User: The target is a hexosyltransferase from Acrobeloides nanus.

Target sequence: MTSKRIFMIGQSQNSSLNKQVIEEARKFRDILILNFEEHYLNLTYKGYGMLEYVNKYCKNLKCVQKTDTDATVNVKGLEKLCNALPENEHIITGMVWHKLGVSRDPNGKHYIPPYVYPNEYYPDFATGTAYLLSGYHIAQRMLDSLRNNTPFFTSGNFRHVNEDALFTGMVRESARIKLQDIGGYMCCIKSHGVSYYLLLFMNLLA

Starting nanobody sequence: QVQLVESGGGLVQAEGSLRLSCLVSGDVLNILLMGWYRQAPGKQREFVARIFGGGSTDYADSVRGRFTISKDNSKKTLYLQMGSLQPEDTAVYYCRLIAYDDYWGQGTQVTVSS

Predicted starting complex, target first:
């Protein structure tokens, strides 16, 4: 079984660029085009799109690795890690951060009013640079948690919450999914404020 | 070249304790996972304990509460503290390290007498 890569891309206001992306997607079939404008603050929609895609089309998937496109990851090592993890236990693995404060500055781009989320800190989470979801059907469990157990999915603040704190923190915690700290397996410098999702599917036909 | 060398095995009476060590020789970058596995005669190798690169740990149900995995990065050594040992813990214990590649040690024998 081999890994499969998929790039997740939002749409541009430039219709000519959108045409070029569509042509590339048709040719190489490694691009998932999402129904929203490409922007840094749309990372939560990309996270949601990842879970929906995996849940709908990848039912026998043991592992999916999310990585920013400007980050470097040890793909060979991650495949071996996936093989070593239990298939019937849900785990999120990444570089764990603690005590990220919830932004209360109304002028900040990540502002969350207290009536939406009253806690001072987000739960512990795996940073968005790279994280691994493992265990069969983990995407469905996370989607159920997002829809039923977090205030953000139907909130006007959904696109403003930190993507990693939302999915690998709040959604994970509400779903009672284990969080494992792999430490820094990333050393990359982020080059821009716009990130693409790179997904590595592992053990798809286990 | 990376090599894993286990030590600390031996014969011990039931309810006794033993500490296994695994020395990592060579340069290894970006360690994702280290762990202990064991294989009793005539059985398949089974998971015992693992420690992730950032320090999170996990254990097989059969050893949870009795065994403790740890590491010392300055000494490049992985440990398994085994307590309340039972005859069923008799096996060859193997060290594993996952980084760019998947490395195994040669094993160390643990024998628990009743």
């Amino acid at each position: 079984m081999t890994s499969k890569r998929i790039f997740m891309i939002g749409q541009s206001q430039n219709s000519s660029l959108n045409k070029q992306v569509i042509e590339e997607a048709r040719k190489f079939r490694d691009i998932l085009i999402l129904n929203f404008e490409e922007h840094y603050l749309n990372l939560t929609y990309k996270g949601y799109g990842m879970l929906e895609y995996v849940n709908k089309y990848c039912k026998n998937l043991k592992c999916v690795q999310k990585t920013d496109t400007d980050a470097t990851v040890n793909v060979k090592g991650l495949e071996k890690l996936c093989n070593a993890l239990p298939e019937n236990e849900h785990i999120i693995t990444g570089m764990v951060w603690h005590k990220l404060g919830v932004s209360r500055d109304p002028n900040g781009k990540h502002y969350i009013p207290p009536y939406v989320y009253p806690n001072e800190y987000y739960p512990d989470f795996a940073t968005g640079t790279a994280y691994l979801l493992s265990g069969y059907h983990i995407a469905q469990r996370m989607l159920d948690s997002l829809r039923n157990n977090t205030p953000f999915f139907t909130s006007g603040n959904f696109r403003h919450v930190n993507e990693d704190a939302l999915f690998t923190g709040m959604v994970r915690e509400s779903a009672r999914i284990k969080l494992q700290d792999i430490g820094g397996y990333m050393c990359c410098i982020k080059s821009h404020g716009v990130s693409y999702y790179l997904l590595l599917f592992m053990n798809l036909l286990a | 070249q990376v090599q894993l060398v286990e030590s600390g095995g031996g014969l011990v009476q039931a309810e006794g304790s033993l500490r296994l060590s695994c020395l990592v020789s060579g340069d290894v970058l970006n360690i994702l996972l280290m762990g202990w596995y064991r294989q009793a005669p005539g059985k398949q190798r089974e998971f015992v304990a693992r420690i992730f690169g950032g320090g999170s740990t996990d254990y097989a149900d059969s050893v949870r509460g009795r065994f403790t995995i740890s590491k010392d990065n300055s000494k490049k050594t992985l440990y398994l503290q085994m307590g309340s040992l039972q005859p069923e813990d008799t096996a060859v214990y193997y060290c594993r390290l996952i980084a760019y590649d998947d490395y195994w040690g040669q094993g160390t024998q643990v024998t628990v007498s009743s």

Reply: Every structure and outcome here is a computational prediction, judged at the binding interface rather than measured.

User: Numbering each chain sequentially, what would you expect from Tyr100→Leu in the binder's CDR3?

Reply: Expect weaker binding, likely. Tyr100 rests against target Lys76, whereas leucine only grazes Asn74, Lys76 and Gly77, and binder Ser56 loses its hydrogen bond to target Gln180. A purely hydrophobic side chain probably offers this polar patch little. The starting design remains the parent, the best so far.

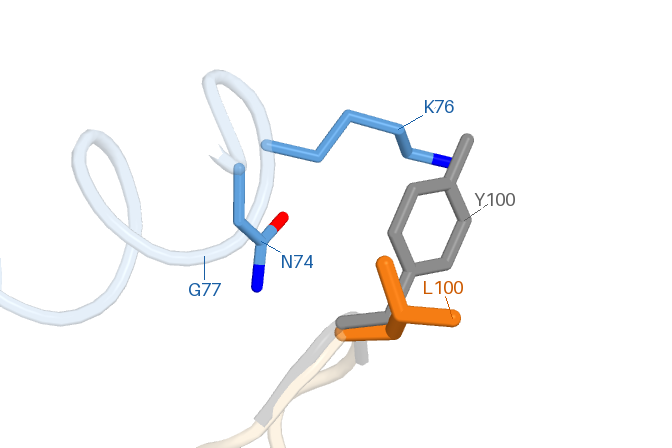
Tyr100→Leu beside target Asn74, Lys76 and Gly77, with the old side chain gray, the new one orange and target residues blue. Here and below, any dashes link polar atoms that lie close in one sampled model; the discussion ignores those that don't recur across predictions.

User: Could Asn30→Asp in CDR1, with Arg96→Phe in CDR3, give the binder a tighter hold?

Reply: No, a looser hold is predicted. In the parent, Asn30 brushes target Gly184 and Tyr185, and Arg96 brushes Ala84. Both replacements make the binder more negative, but the design cannot be placed reliably, so the cause is unclear.

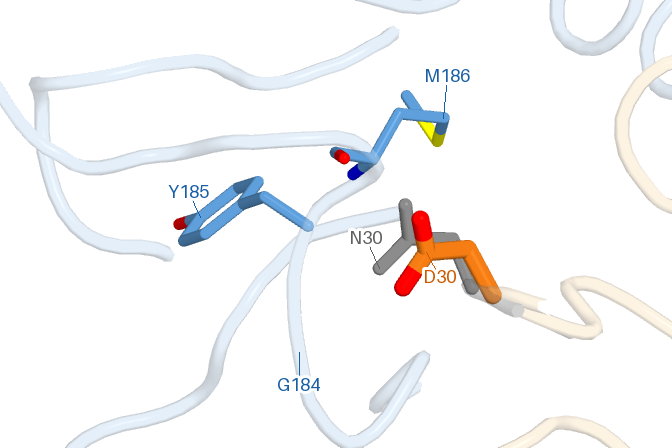
Asn30→Asp near target Gly184, Tyr185 and Met186.

User: Is a design with Ser56→Tyr in CDR2 and Tyr100→Ser a stronger or weaker binder than the parent?

Reply: Much weaker in the prediction, with no dependable binding position. The parent's Ser56 hydrogen-bonds to target Gln180 and the backbone of Asp181, and a bulky tyrosine may not fit there. The ring that meets target Lys76 goes too, so neither replacement can be blamed alone.

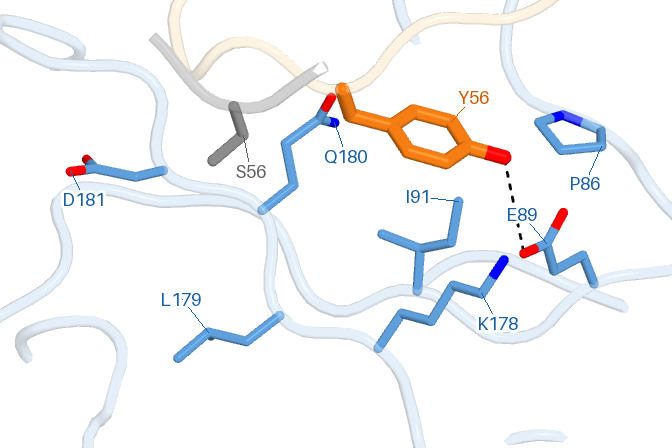
Ser56→Tyr near target Lys178, Gln180 and Asp181.

User: Would Ile98→Val in CDR3 disrupt binding?

Reply: Yes, predicted binding weakens. Valine keeps isoleucine's contact with target Lys80 and adds Leu81, while binder Arg96 settles against target Ala84. However, binder Leu32 loses target Leu78. The smaller side chain may shift how the loops sit, though these mixed changes do not clearly explain the decline.

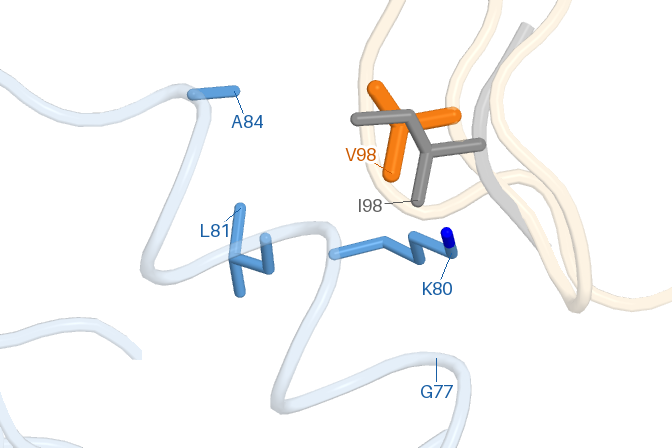
Ile98→Val beside target Lys80 and Leu81.

User: What would you expect from Phe52→Trp and Gly54→Arg, both in CDR2?

Reply: Expect far weaker binding, and no trustworthy model of the complex. Phe52 lies against target Leu85, Thr93 and Gln180, while Gly54 hydrogen-bonds backbone to backbone with Asp181 and Ile182. Either a larger ring or a long side chain replacing glycine could crowd this close approach.

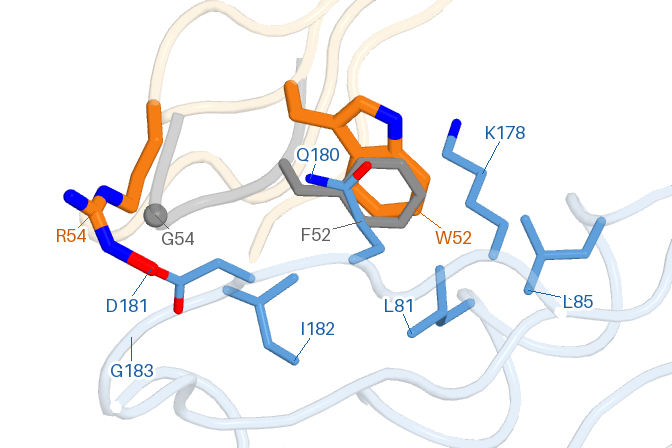
Phe52→Trp and Gly54→Arg near target Leu85, Gln180, Asp181 and Ile182.

User: Could Asp58→Gln in CDR2 tighten the hold?

Reply: No, the modelled hold is much looser, and the binder's placement becomes uncertain. Asp58 forms a salt bridge with target Lys178 while sitting near the like-charged Glu89. Neutral glutamine gives up both the attraction and the repulsion, and the result suggests the attraction matters more.

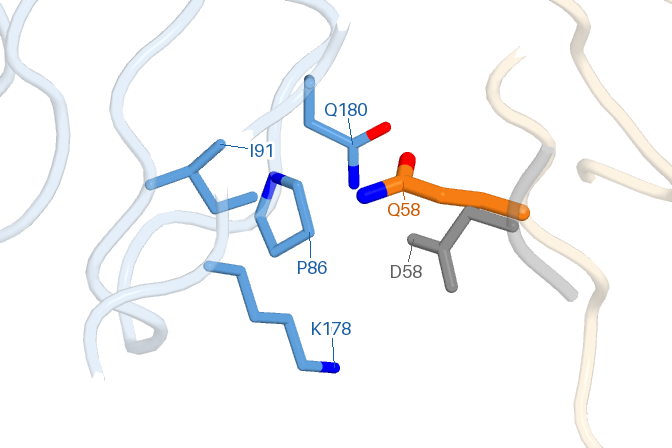
Asp58→Gln near target Lys178 and Gln180.

User: Is the design with Arg50→Thr in CDR2 and Asp102→Ser in CDR3 stronger or weaker than the parent?

Reply: Far weaker, as computed, with no reliable docking. Arg50 hydrogen-bonds to the backbone of target Ala84, a reach threonine probably cannot make. Asp102 lies against target Lys80, and serine removes its complementary charge. Their separate costs are unknown.

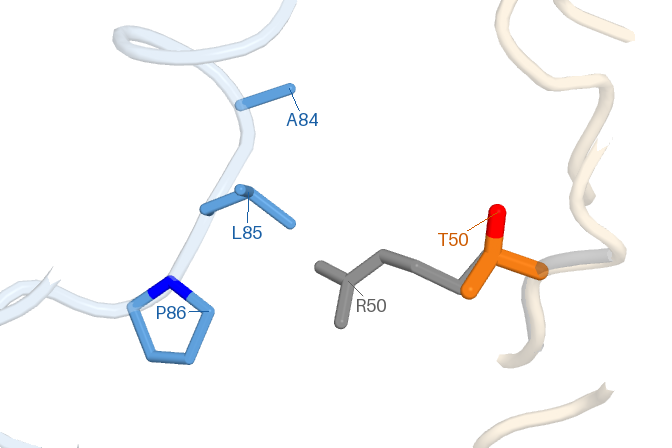
Arg50→Thr near target Ala84, Leu85 and Pro86, with the variant overlaid on the parent's pose.

User: Would Asp102→Ala alone disrupt binding?

Reply: Yes, binding is predicted to weaken. Alanine still touches target Lys80, so contact alone seems insufficient. Aspartate's negative charge probably helps beside that lysine, even without a salt bridge.

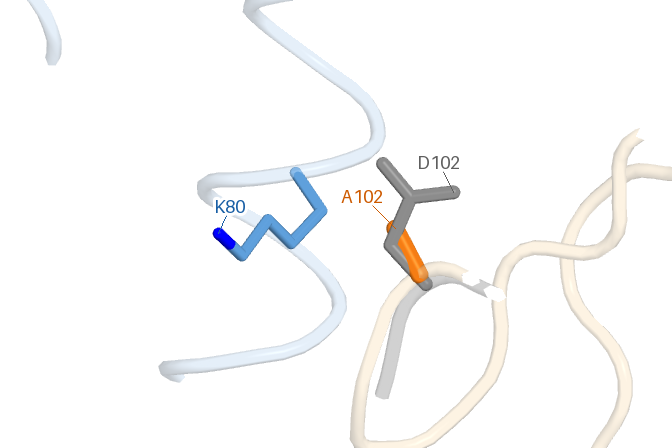
Asp102→Ala beside target Lys80.

User: What would you expect from Gly53→Met in CDR2 together with Arg96→Ile?

Reply: Expect weaker binding, with the nanobody in a different pose. Gly53 skims target Asp181, Ile182 and Gly183, whereas methionine leans on Gln180. Ile96 has no lasting target contact, where arginine brushed Ala84. Added bulk in CDR2 may force the move, but the replacements are not separated.

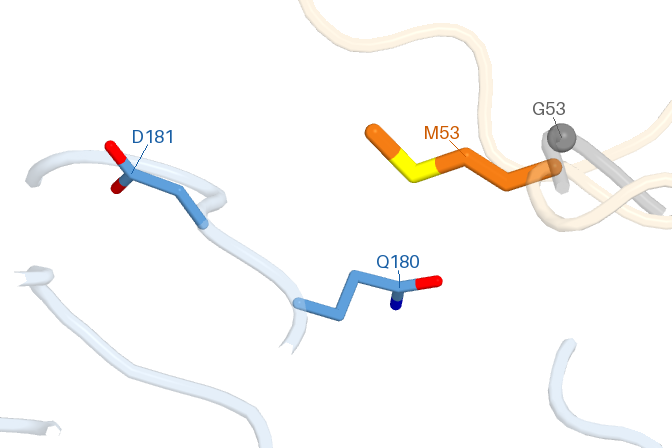
Gly53→Met near target Gln180 and Asp181, with the parent overlaid on the new pose.

User: Could Arg50→Gln and Thr57→Leu, both in CDR2, give a tighter hold?

Reply: No, a far looser hold is predicted, with no settled placement. Thr57 only just reaches target Gln180, while Arg50 supplies the hydrogen bond to Ala84's backbone. Both designs lacking that arginine fare badly, hinting that its length or charge matters, but each carries a second replacement.

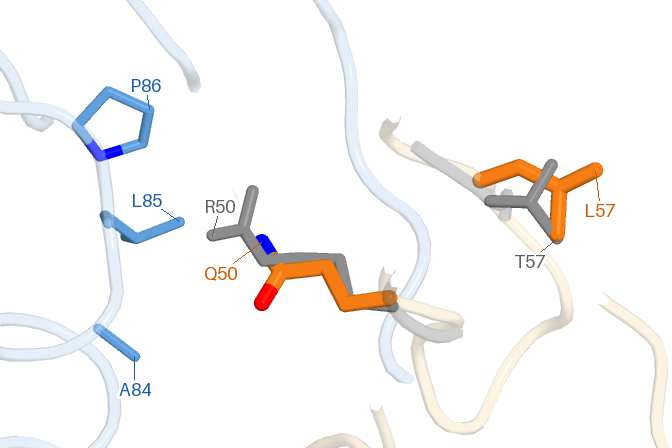
Arg50→Gln and Thr57→Leu, shown with target Ala84, Leu85 and Pro86.

User: Is the Ile98→Leu design stronger or weaker than the parent?

Reply: Much weaker in the prediction, and its position is unresolved. Leucine matches isoleucine in size but branches farther from the backbone. Since valine also loses ground, though less, the spot against target Lys80 seems to favor isoleucine's early branch and its length together.

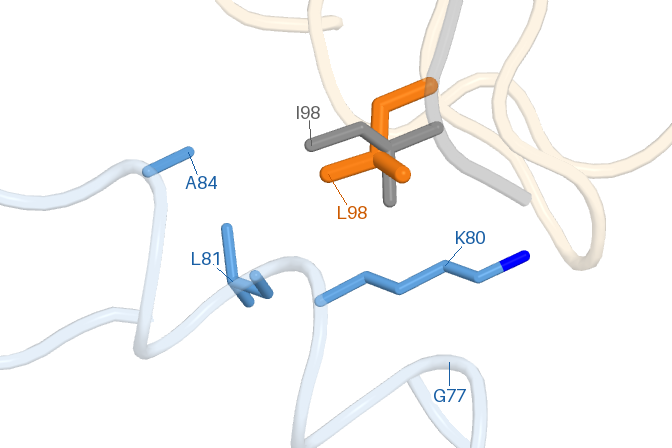
Ile98→Leu beside target Lys80, Leu81 and Ala84.

User: Would Leu33→Ile in CDR1, with Phe52→Leu, disrupt binding?

Reply: Yes, severely, according to the prediction, which finds no convincing arrangement. Leu33 touches target Leu81, and Phe52 covers nearby Leu85. Both replacements stay hydrophobic, so shape may be the issue, at either position or both.

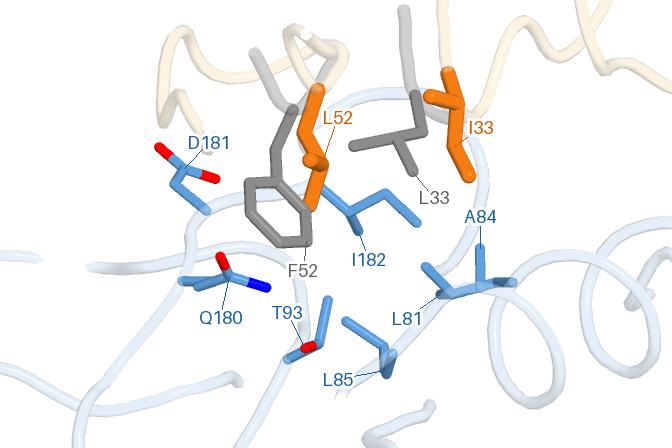
Leu33→Ile and Phe52→Leu near target Leu81, Leu85 and Thr93.

User: What would you expect from Phe52→Gly by itself?

Reply: Expect far weaker binding, with the binder's location in doubt. Glycine leaves no side chain to cover target Leu85, Thr93 and Gln180. This replacement isolates position 52 and suggests that the ring anchors the interface.

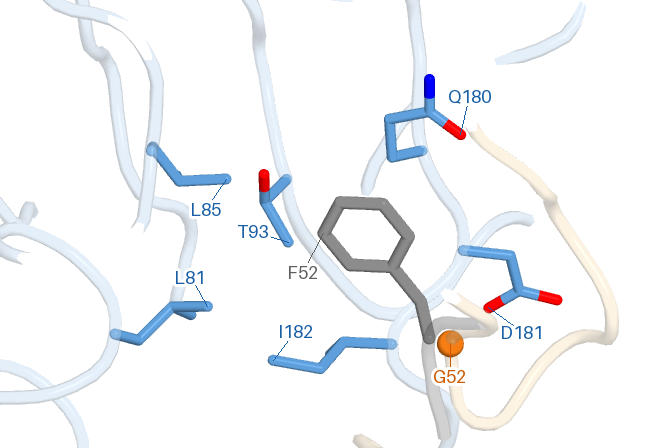
Phe52→Gly near target Leu85, Thr93 and Gln180, with the variant overlaid on the parent's pose.

User: Could Phe52→Ile with Gly54→Ser tighten the hold?

Reply: No, the computed hold is much looser, again without a credible pose. Isoleucine lacks the flat ring that meets target Leu85 and Thr93. Serine may also hinder the backbone shape that lets Gly54 pair with target Asp181 and Ile182. Either could be responsible.

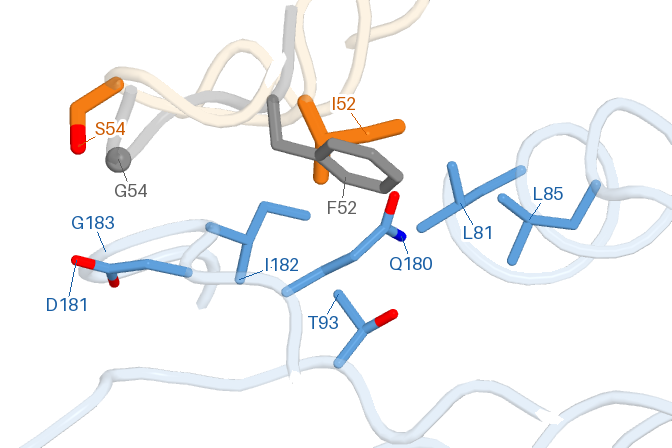
Phe52→Ile and Gly54→Ser near target Leu85, Thr93, Asp181 and Ile182.

User: Is the design with Leu29→Ser in CDR1 stronger or weaker than the parent?

Reply: Stronger, as predicted, and it becomes the new parent. Neither leucine nor serine makes sustained contact with the target, so the contacts do not explain the gain. A small polar residue might change how CDR1 sits, but that is conjecture.

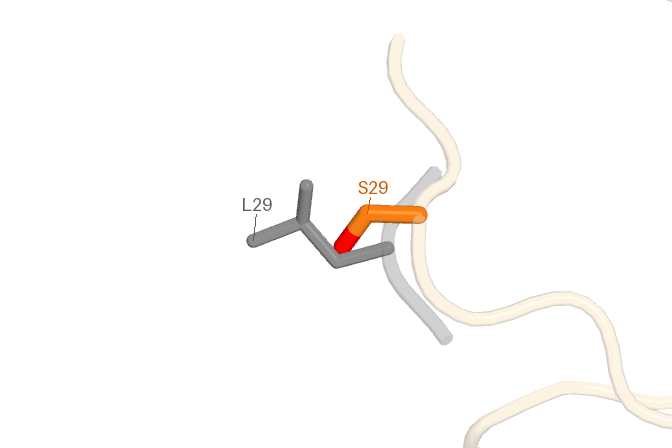
Leu29→Ser, with no target residue close enough to draw.

User: Would adding Leu32→Ala in CDR1 and Tyr100→Asn disrupt binding?

Reply: No, predicted binding improves, and both carry forward into the parent. Ala32 keeps leucine's contacts with target Ile182 and Tyr185 but lets go of Gly77. Asn100 only skirts target Asn74, Lys76 and Gly77, where tyrosine rested on Lys76.

Elsewhere, binder Phe52 gains target Ile182, and the backbone hydrogen bond from binder Ala99 switches from target Asn74 to Tyr185. Smaller side chains may let the loops reseat, though neither replacement earns the credit alone.

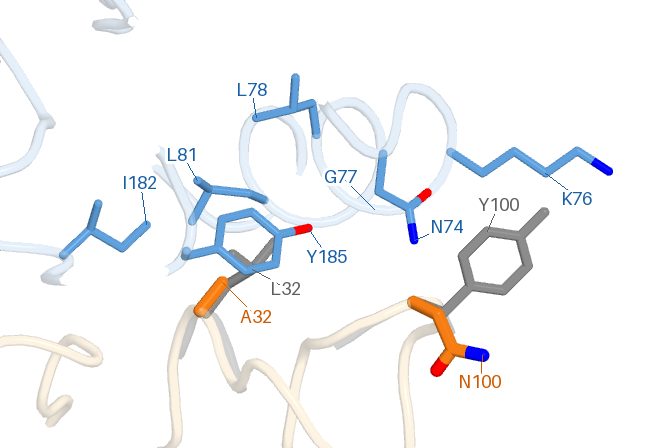
Leu32→Ala and Tyr100→Asn near target Asn74, Lys76, Gly77, Ile182 and Tyr185.

User: What would you expect from Asn30→Trp?

Reply: Expect far weaker binding. In the current parent, Asn30 nestles against target Tyr185 and hydrogen-bonds to its backbone. Tryptophan gives up both and touches Asn74 instead, while binder Ser56 loses its close fit against target Asp181. The site seems to suit a compact amide better than a large ring.

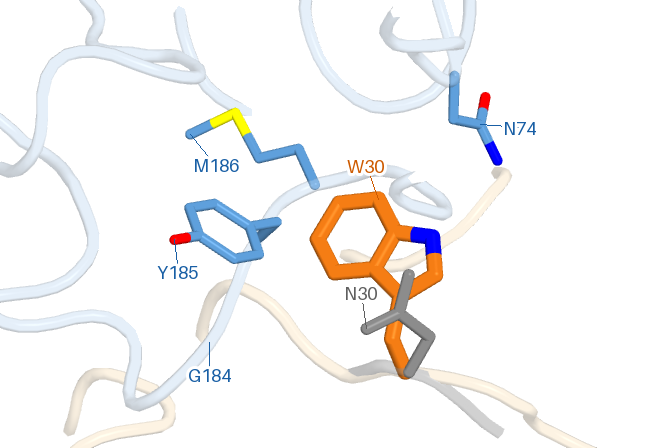
Asn30→Trp near target Asn74, Gly184 and Tyr185.

User: Could Asn100→Asp give a tighter hold?

Reply: Yes, a tighter hold is predicted, and the replacement is kept. Like asparagine, aspartate only grazes target Asn74, Lys76 and Gly77, so no new contact explains the gain. The two are nearly the same shape, which points to the negative charge complementing Lys76 from a distance.

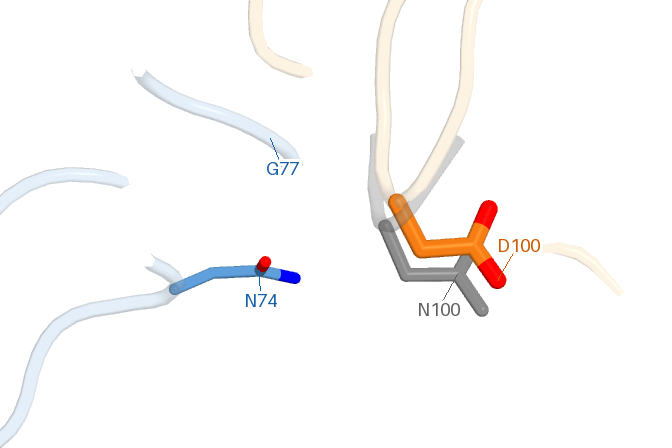
Asn100→Asp near target Asn74 and Gly77.

User: Which design is best overall?

Reply: The one carrying Leu29→Ser, Leu32→Ala and Tyr100→Asp relative to the start. It is predicted to bind far better than the starting nanobody, with a confidently modelled interface.

Final sequence: QVQLVESGGGLVQAEGSLRLSCLVSGDVSNIALMGWYRQAPGKQREFVARIFGGGSTDYADSVRGRFTISKDNSKKTLYLQMGSLQPEDTAVYYCRLIADDDYWGQGTQVTVSS

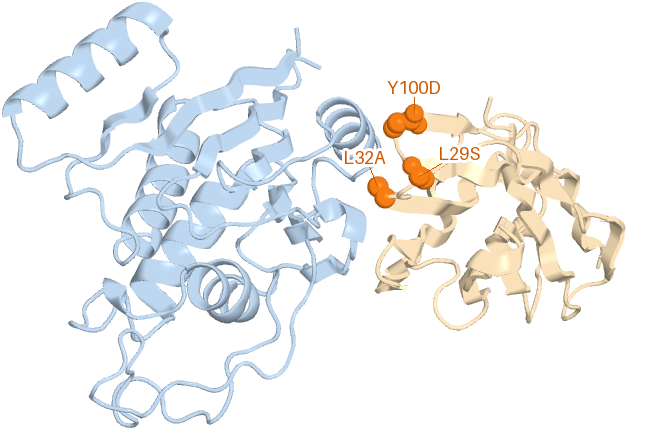
The final complex, with the target pale blue, the binder pale orange and side chains that differ from the start as orange spheres.

User: What does this target want from a binder?

Reply: In CDR2, the predictions favor phenylalanine at 52, covering target Leu85, Thr93, Gln180 and Ile182, and an acid at 58, paired with target Lys178. Binder Gly54 and Ser56 bond to the target backbone around Asp181. Keeping them and Gly53 small, and retaining Arg50, looks prudent, although those positions change only in paired replacements.

In CDR3, they favor isoleucine at 98, against target Lys80 and Leu81, and negative charge facing the lysines. Binder Asp101 forms salt bridges with target Lys76 and Lys80, flanked by Asp100 and Asp102.

In CDR1, they favor serine at 29 and asparagine at 30, the latter bonded to target Tyr185's backbone. Binder Leu33 meets target Leu81, and alanine suffices at 32, at least alongside the change at 100.

The predictions argue against removing the ring at 52, neutralizing Asp58 or Asp102, putting tryptophan at 30 or leucine at 100, and swapping Ile98 even for valine or leucine.